Reading the interface of a minibinder against an Anaeromyxobacter protein

The surface this binder covers combines a helix, a proline-rich loop and a glycine-rich stretch of beta sheet. It belongs to a DGPFAETKE domain-containing protein from Anaeromyxobacter, and the sequence may represent just one domain. All structures and effects below come from computer prediction, so real binding may differ.

Target: MKYLTFMRSSESYRAAPPPQALMEAMGQFIERSFKDGVLADTGGLLPSKDGFRVRLANGKLAVTDGPFSEAKEVIGGWAVIKTATRAEALRVATEFMELHRKHWPGFEGECEVRPIEEYEPAP

Starting binder, 64 residues: SEFLEKFTKIVRRLYRLYERYRRGEISKEEYRRELRELMREFREEQGEPMAAALLFLLGYYLFD

Co-folded model of the target and the binder:
Amino acid sequence: MKYLTFMRSSESYRAAPPPQALMEAMGQFIERSFKDGVLADTGGLLPSKDGFRVRLANGKLAVTDGPFSEAKEVIGGWAVIKTATRAEALRVATEFMELHRKHWPGFEGECEVRPIEEYEPAP
Amino acid sequence: SEFLEKFTKIVRRLYRLYERYRRGEISKEEYRRELRELMREFREEQGEPMAAALLFLLGYYLFD
Repeated sequence: MKYLTFMRSSESYRAAPPPQALMEAMGQFIERSFKDGVLADTGGLLPSKDGFRVRLANGKLAVTDGPFSEAKEVIGGWAVIKTATRAEALRVATEFMELHRKHWPGFEGECEVRPIEEYEPAP
Repeated sequence: SEFLEKFTKIVRRLYRLYERYRRGEISKEEYRRELRELMREFREEQGEPMAAALLFLLGYYLFD
């Protein structure tokens, strides 16, 4: 089963790199996750000021450019993970967040995990 | 591992670069430019999947 994951946090964290110990621990976690086939794809997002939204409401389209200042936390990164069970996906996301707790005291953010509807092509 | 050795080297270079910026030795624009070059070099050495993983970490935390 594949899961789409999102990391949301305050854009104030972009003012400086994360603690070096967190980066080093993340390198180990990422390498293991690729080698185990758990991490399928990932990427960072540019600041929300470079983004936009298109909303359809009442039959009308409206474009809103970033930054999305009304949101206290915005998506900063994403990944696709592949695990056999939901419990395994939870463990992966929990370990990711535990590295932040250990190496970045006071960090606040949220890793959202959504299962992806899978398509199997006909034989 | 070879990935971890190269990742550790790029992280050290990144933090040295950030310290130069923090001390006022280079501008924010110079910091961003040199950071992009550091990432390009890593991508050329490690290939797209590993570069994408590192970009997740650096893009999430470093590109503002």

The binder makes contact through its first and third helices and its C-terminal tail. Each candidate is made from the best design so far, called the parent, and compared with it.

1. L57R changes a third-helix leucine that rests against target M23 and M26. The calculation has no clear preference, and the parent stays. The arginine finds no stable partner and the binder shifts: its F56 loses target G43, W78 and F96, while its L62 reaches target A16. The rearrangement may offset the lost packing.

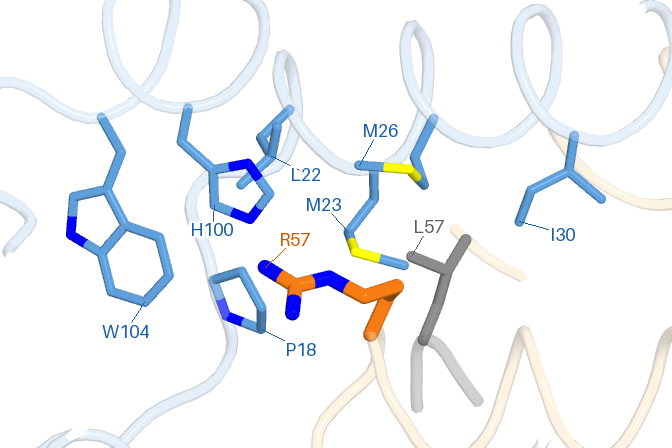
L57R near target M23, M26 and I30, with the old side chain gray, the new one orange and target residues blue. In every panel, a dashed line is a polar contact in that particular model; a bond that most other predictions lack is treated as absent in the text.

2. L4Y/F7T alters the first helix, where L4 touches target G27, Q28 and E31, and F7 covers target M23 and G27. The pair is expected to reduce affinity and is dropped. Y4 keeps only Q28, T7 has no lasting contact, and binder S1 loses its hydrogen bond to target E31. Threonine may be too short to cover the exposed glycine, though either mutation could be responsible.

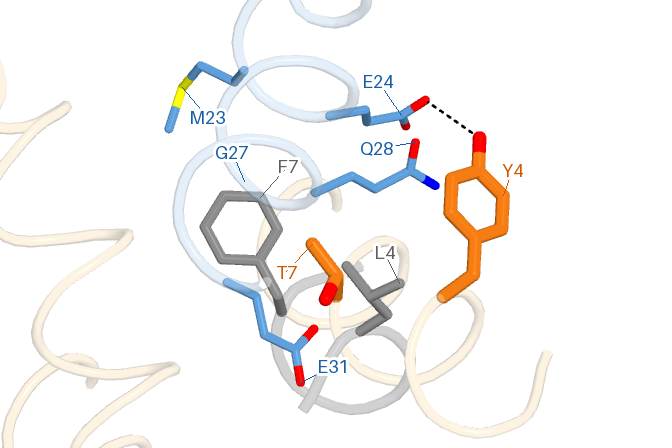
L4Y/F7T beside target M23, G27, Q28 and E31.

3. F3L/L62I replaces a first-helix ring lying against target E31 and a tail leucine with no regular partner. Predicted affinity is about unchanged, so the parent remains. L3 only grazes E31, and I62 only grazes target R14. Binder Y61 gains target M23 while third-helix packing thins, possibly an even trade.

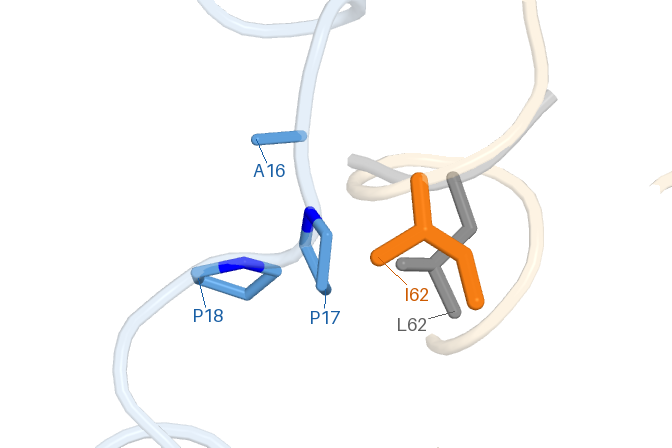
L62I near target A16, P17 and P18.

4. Y15D removes a first-helix tyrosine that contacts target P17, Q20 and M23 and hydrogen-bonds to the backbone of P18 and Q20. The calculation disfavors it, and it is discarded. Aspartate merely brushes Q20. A short, charged side chain probably can supply neither the ring's nonpolar face nor the reach of its hydroxyl.

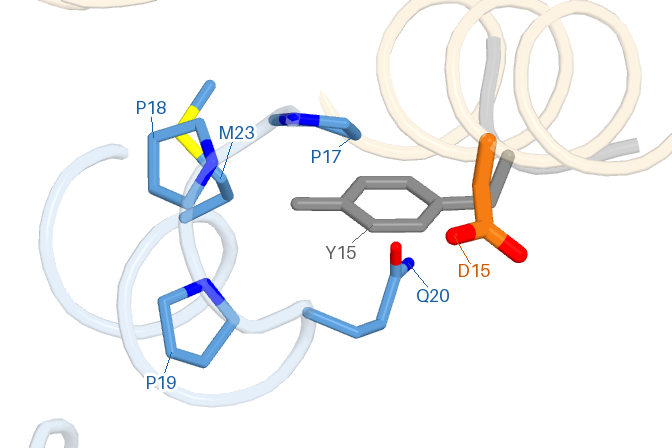
Y15D facing target P17, P18, P19, Q20 and M23.

5. Y61W enlarges a tail residue that sits on target P18. This is expected to enhance affinity and becomes the parent. The tryptophan spreads across target R14, A16, P17 and P18. Elsewhere, binder R12 gains a salt bridge to target E24, and binder D64 loses its packing against R14. Proline rings pair well with aromatic faces, so the broader indole plausibly explains the gain.

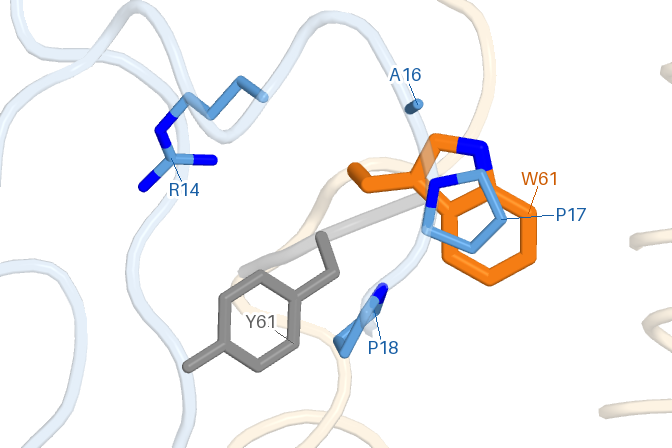
Y61W with target R14, A16, P17 and P18, the old binder laid onto the new pose.

6. Y18F/L58A changes a first-helix tyrosine on target P17 and a third-helix leucine on target M23. Together they are expected to hurt, and neither is kept. F18 holds P17 and adds target A16, whereas A58 leaves M23 and barely reaches target R14 and L45. Lost leucine packing is the likelier cause, although the pair does not isolate it.

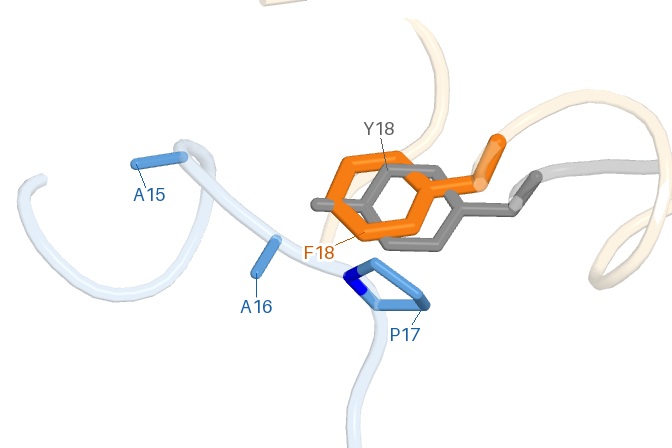
Y18F beside target A15, A16 and P17.

7. M50A/F56M changes the third helix, where M50 meets target F34, and F56 meets target M7, G43, G77, W78 and F96. The calculation favors this candidate, making it the parent. A50 hardly touches F34, M56 retains G43, G77 and F96, and binder F3 gains target I30. Flexible methionine may settle better against the sheet, but the contacts alone do not explain the gain or assign it to either mutation.

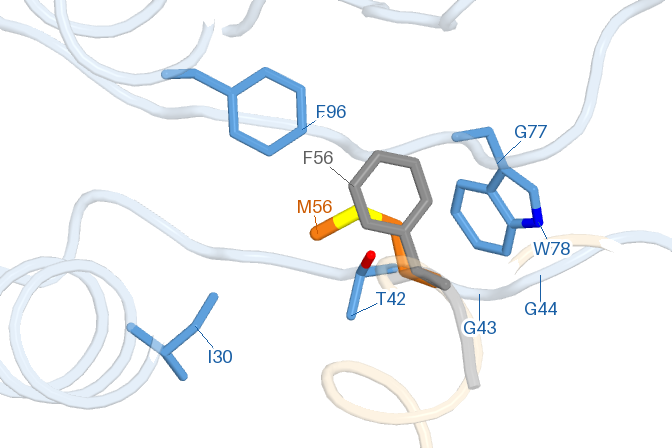
F56M among target T42, G43, G77, W78 and F96.

8. G59T adds a side chain at the end of the third helix, where glycine lightly contacts target L45 and G76. It is strongly disfavored by the calculation and set aside. Threonine makes only faint contact with target R14 and G44. The position may need glycine's small size or backbone freedom, and a beta-branched residue offers neither.

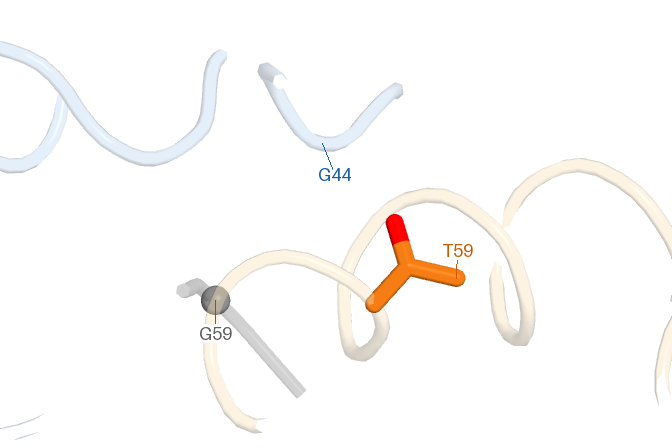
G59T near target G44, with the old binder superimposed on the new pose.

9. L57Y/Y60S replaces the third-helix leucine, now against target M23, M26, I30 and F96, and a tail tyrosine against target R14, L45 and L46. A large drop in affinity is predicted, so the parent stands. Y57 loses I30 but packs against and hydrogen-bonds to target H100, while S60 has only a backbone hydrogen bond to R14. Crowding at 57 or lost bulk at 60 could outweigh the new bonds.

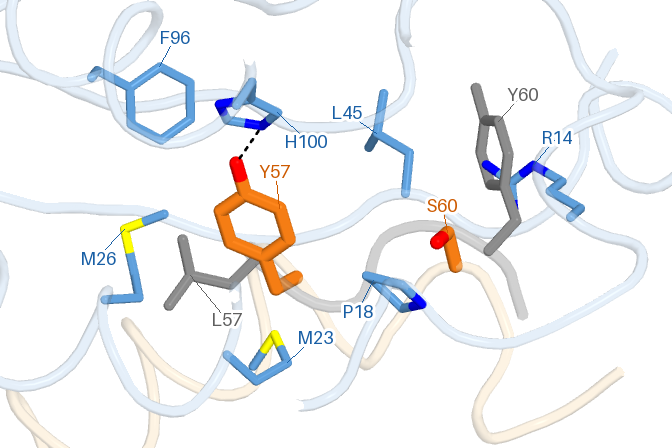
L57Y/Y60S with target R14, M23, M26, L45, F96 and H100.

10. R12F/L58Q changes the first-helix arginine paired with target E24 and the third-helix leucine on target M23. This is expected to hurt badly and is not carried forward. F12 has no persistent contact, and Q58 leaves M23, just brushing target L46. A polar amide is probably a poor substitute for leucine beside methionine, though the salt bridge disappears too.

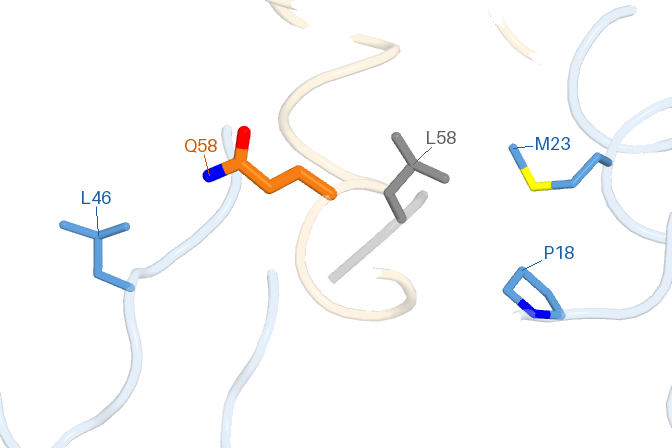
L58Q near target P18, M23 and L46.

11. R12S shortens the same first-helix arginine, the partner of target E24. The calculation rates it about level with the parent, which is retained. Serine barely reaches target Q20. The salt bridge therefore looks dispensable, which turns suspicion in candidate 10 toward L58Q without clearing the phenylalanine.

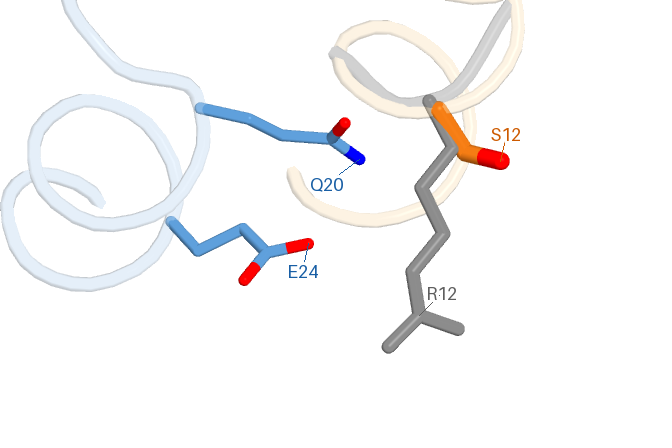
R12S beside target Q20 and E24.

12. A53I enlarges a third-helix alanine nestled against target I30 and F34. It is expected to reduce affinity sharply and is rejected. Isoleucine touches target I30, L39 and T42 but loses F34, while binder L57 loses target I30 and F96, and binder F3 loses I30. The extra bulk seems to wedge the surfaces apart, costing the neighbors their packing.

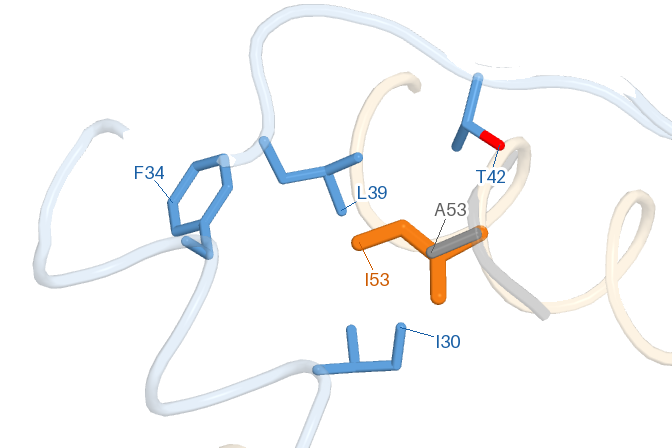
A53I among target I30, F34, L39 and T42.

13. L4Q/Y60W changes the first-helix leucine on target G27 and Q28 and the tail tyrosine on target R14, L45 and L46. Little change in affinity is expected, and the parent stays. Q4 keeps Q28 and hydrogen-bonds to target E31, while W60 has no consistent contact. Either the tyrosine's contacts matter little or gains elsewhere compensate.

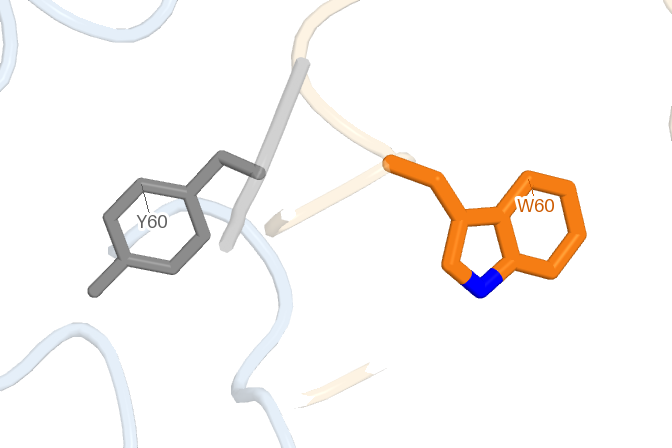
Y60W with the old binder laid onto the new pose and no target residue close enough to draw.

14. A50Y/A53L enlarges two third-helix alanines, with A50 grazing target F34 and A53 against target I30 and F34. The calculation heavily disfavors the pair, and it is dropped. Y50 finds no stable partner, and L53 keeps only I30. Binder A52 also loses target T42. Crowding at 53 would fit candidate 12, though Y50 may contribute.

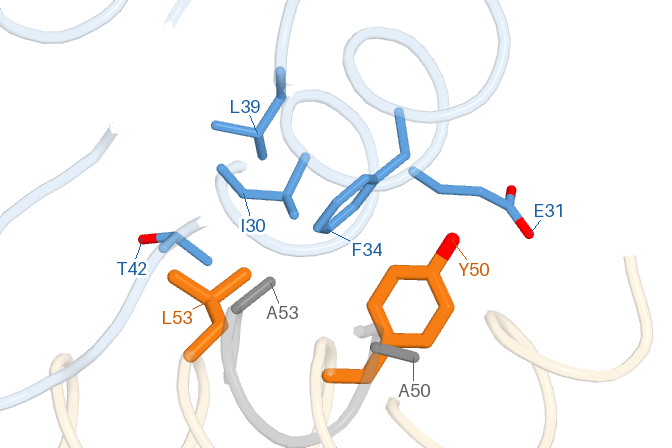
A50Y/A53L facing target I30, E31, F34, L39 and T42.

15. F7I/D64S replaces the first-helix ring over target G27 and the terminal aspartate, which lightly touches target R14 and K49. Predicted affinity falls steeply, so neither mutation is adopted. I7 scarcely reaches G27, binder L4 loses G27, and S64 skims target P47 and K49. Poorer coverage of the glycine is a plausible cause, as in candidate 2, but removing a negative charge near basic residues could also matter.

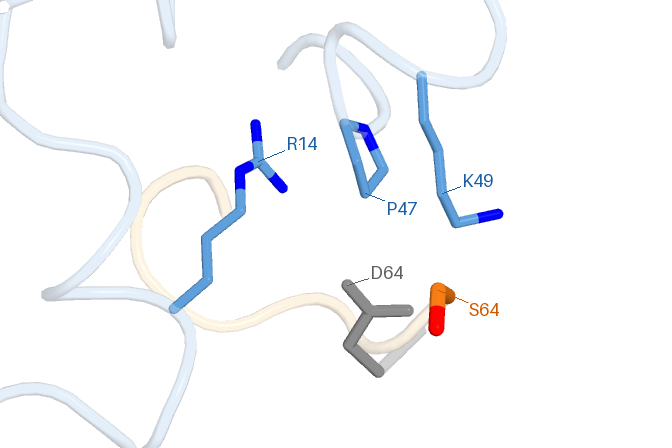
D64S near target R14, P47 and K49.

16. Y18L swaps the first-helix tyrosine on target P17 for an aliphatic residue. It is expected neither to help nor to hurt, leaving the parent in place. Leucine still rests on P17, suggesting that nonpolar contact suffices here without a ring or hydroxyl.

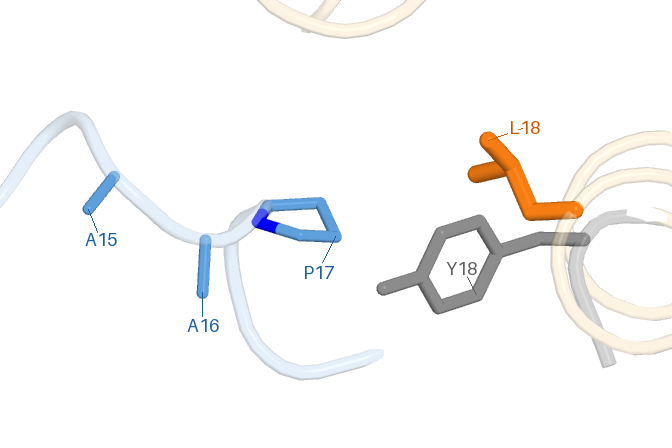
Y18L beside target A15, A16 and P17.

17. F3R/V11L alters the first helix, where F3 contacts target I30 and E31, and V11 contacts target M23 and E24. The calculation goes strongly against it, and the parent is kept. R3 forms a salt bridge with E31 but loses I30 and approaches the positive charge of target K35. L11 keeps valine's partners. Charge repulsion, lost packing or extra bulk at 11 could each contribute.

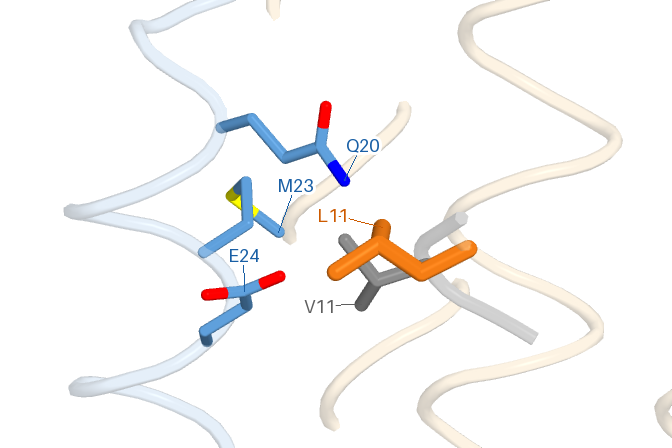
V11L facing target Q20, M23 and E24.

18. T8R/A53W changes a first-helix threonine that grazes target E24 and the third-helix alanine against target I30 and F34. This is expected to reduce affinity greatly and is discarded. R8 has no steady partner, while W53 touches target I30, F34, L39 and T42. The added contacts show no obvious flaw, but the result fits a preference for a small residue at 53, with T8R's share unknown.

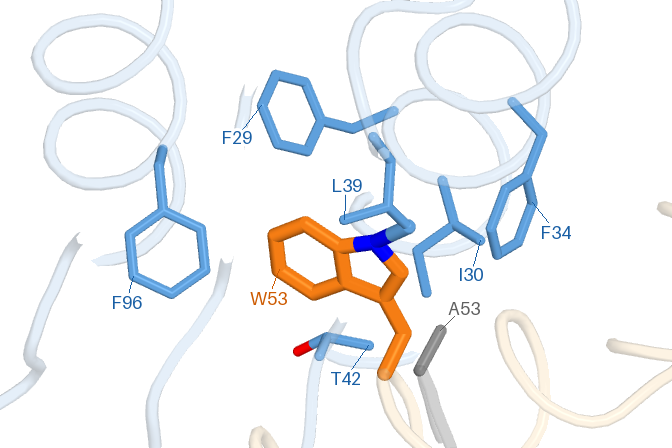
A53W among target I30, F34, L39, T42 and F96.

19. F7W/R43E changes the first-helix phenylalanine over target G27 and a second-helix arginine with no regular target contact. The pair is expected to help and becomes the parent. W7 covers target M26, G27 and I30 and hydrogen-bonds to the backbone of target M23, while E43 also lacks a partner. Glycine leaves room for a broad ring, and indole brings an NH donor, so F7W is the likelier contributor, though it is not tested alone.

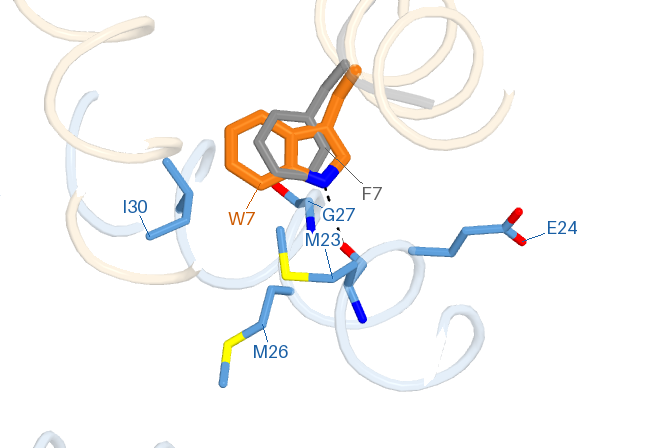
F7W against target M23, M26, G27 and I30.

The best design overall is candidate 19, which carries F7W/R43E/M50A/F56M/Y61W. The calculation favors it by a wide margin over the start and is confident about its interface.

Final binder: SEFLEKWTKIVRRLYRLYERYRRGEISKEEYRRELRELMREFEEEQGEPAAAALLMLLGYWLFD

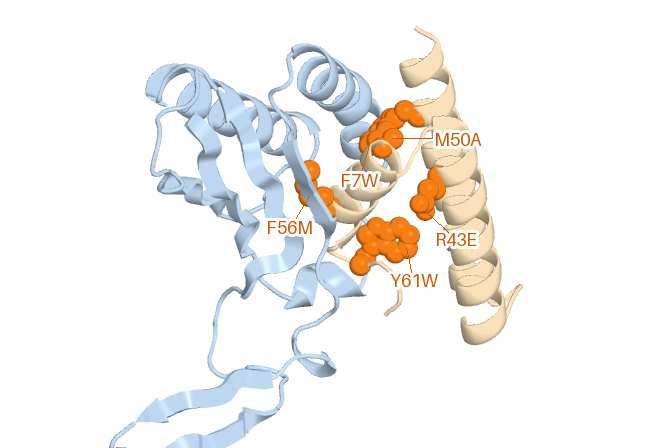
The final complex, with the target pale blue, the binder pale orange and side chains that differ from the start as orange spheres.

For this target, the predictions favor broad aromatic side chains over the helix glycine and the proline loop. That means tryptophan at binder position 7 across target M26, G27 and I30, tyrosine at 15 against target P17 through Q20, and tryptophan at 61 over target R14 and A16 through P18. Tyrosine 15 and tryptophan 7 also hydrogen-bond to target backbone.

On the binder's third helix, the predictions favor a close fit: alanine at 53 against target I30 and F34, and glycine at 59. Methionine at 56 against the sheet is favored together with alanine at 50. Leucines at 57 and 58 cover target M23, although 57 tolerates arginine with a shifted pose. Binder position 18 accepts leucine, and the salt bridge from position 12 appears optional.

The clearest things to avoid are aspartate at 15, added bulk at 53 and threonine at 59. Paired mutations also argue, less directly, against smaller residues at 7 and against alanine or glutamine at 58. A new hydrogen bond or salt bridge is not enough for the calculation to favor a design that gives up nonpolar packing.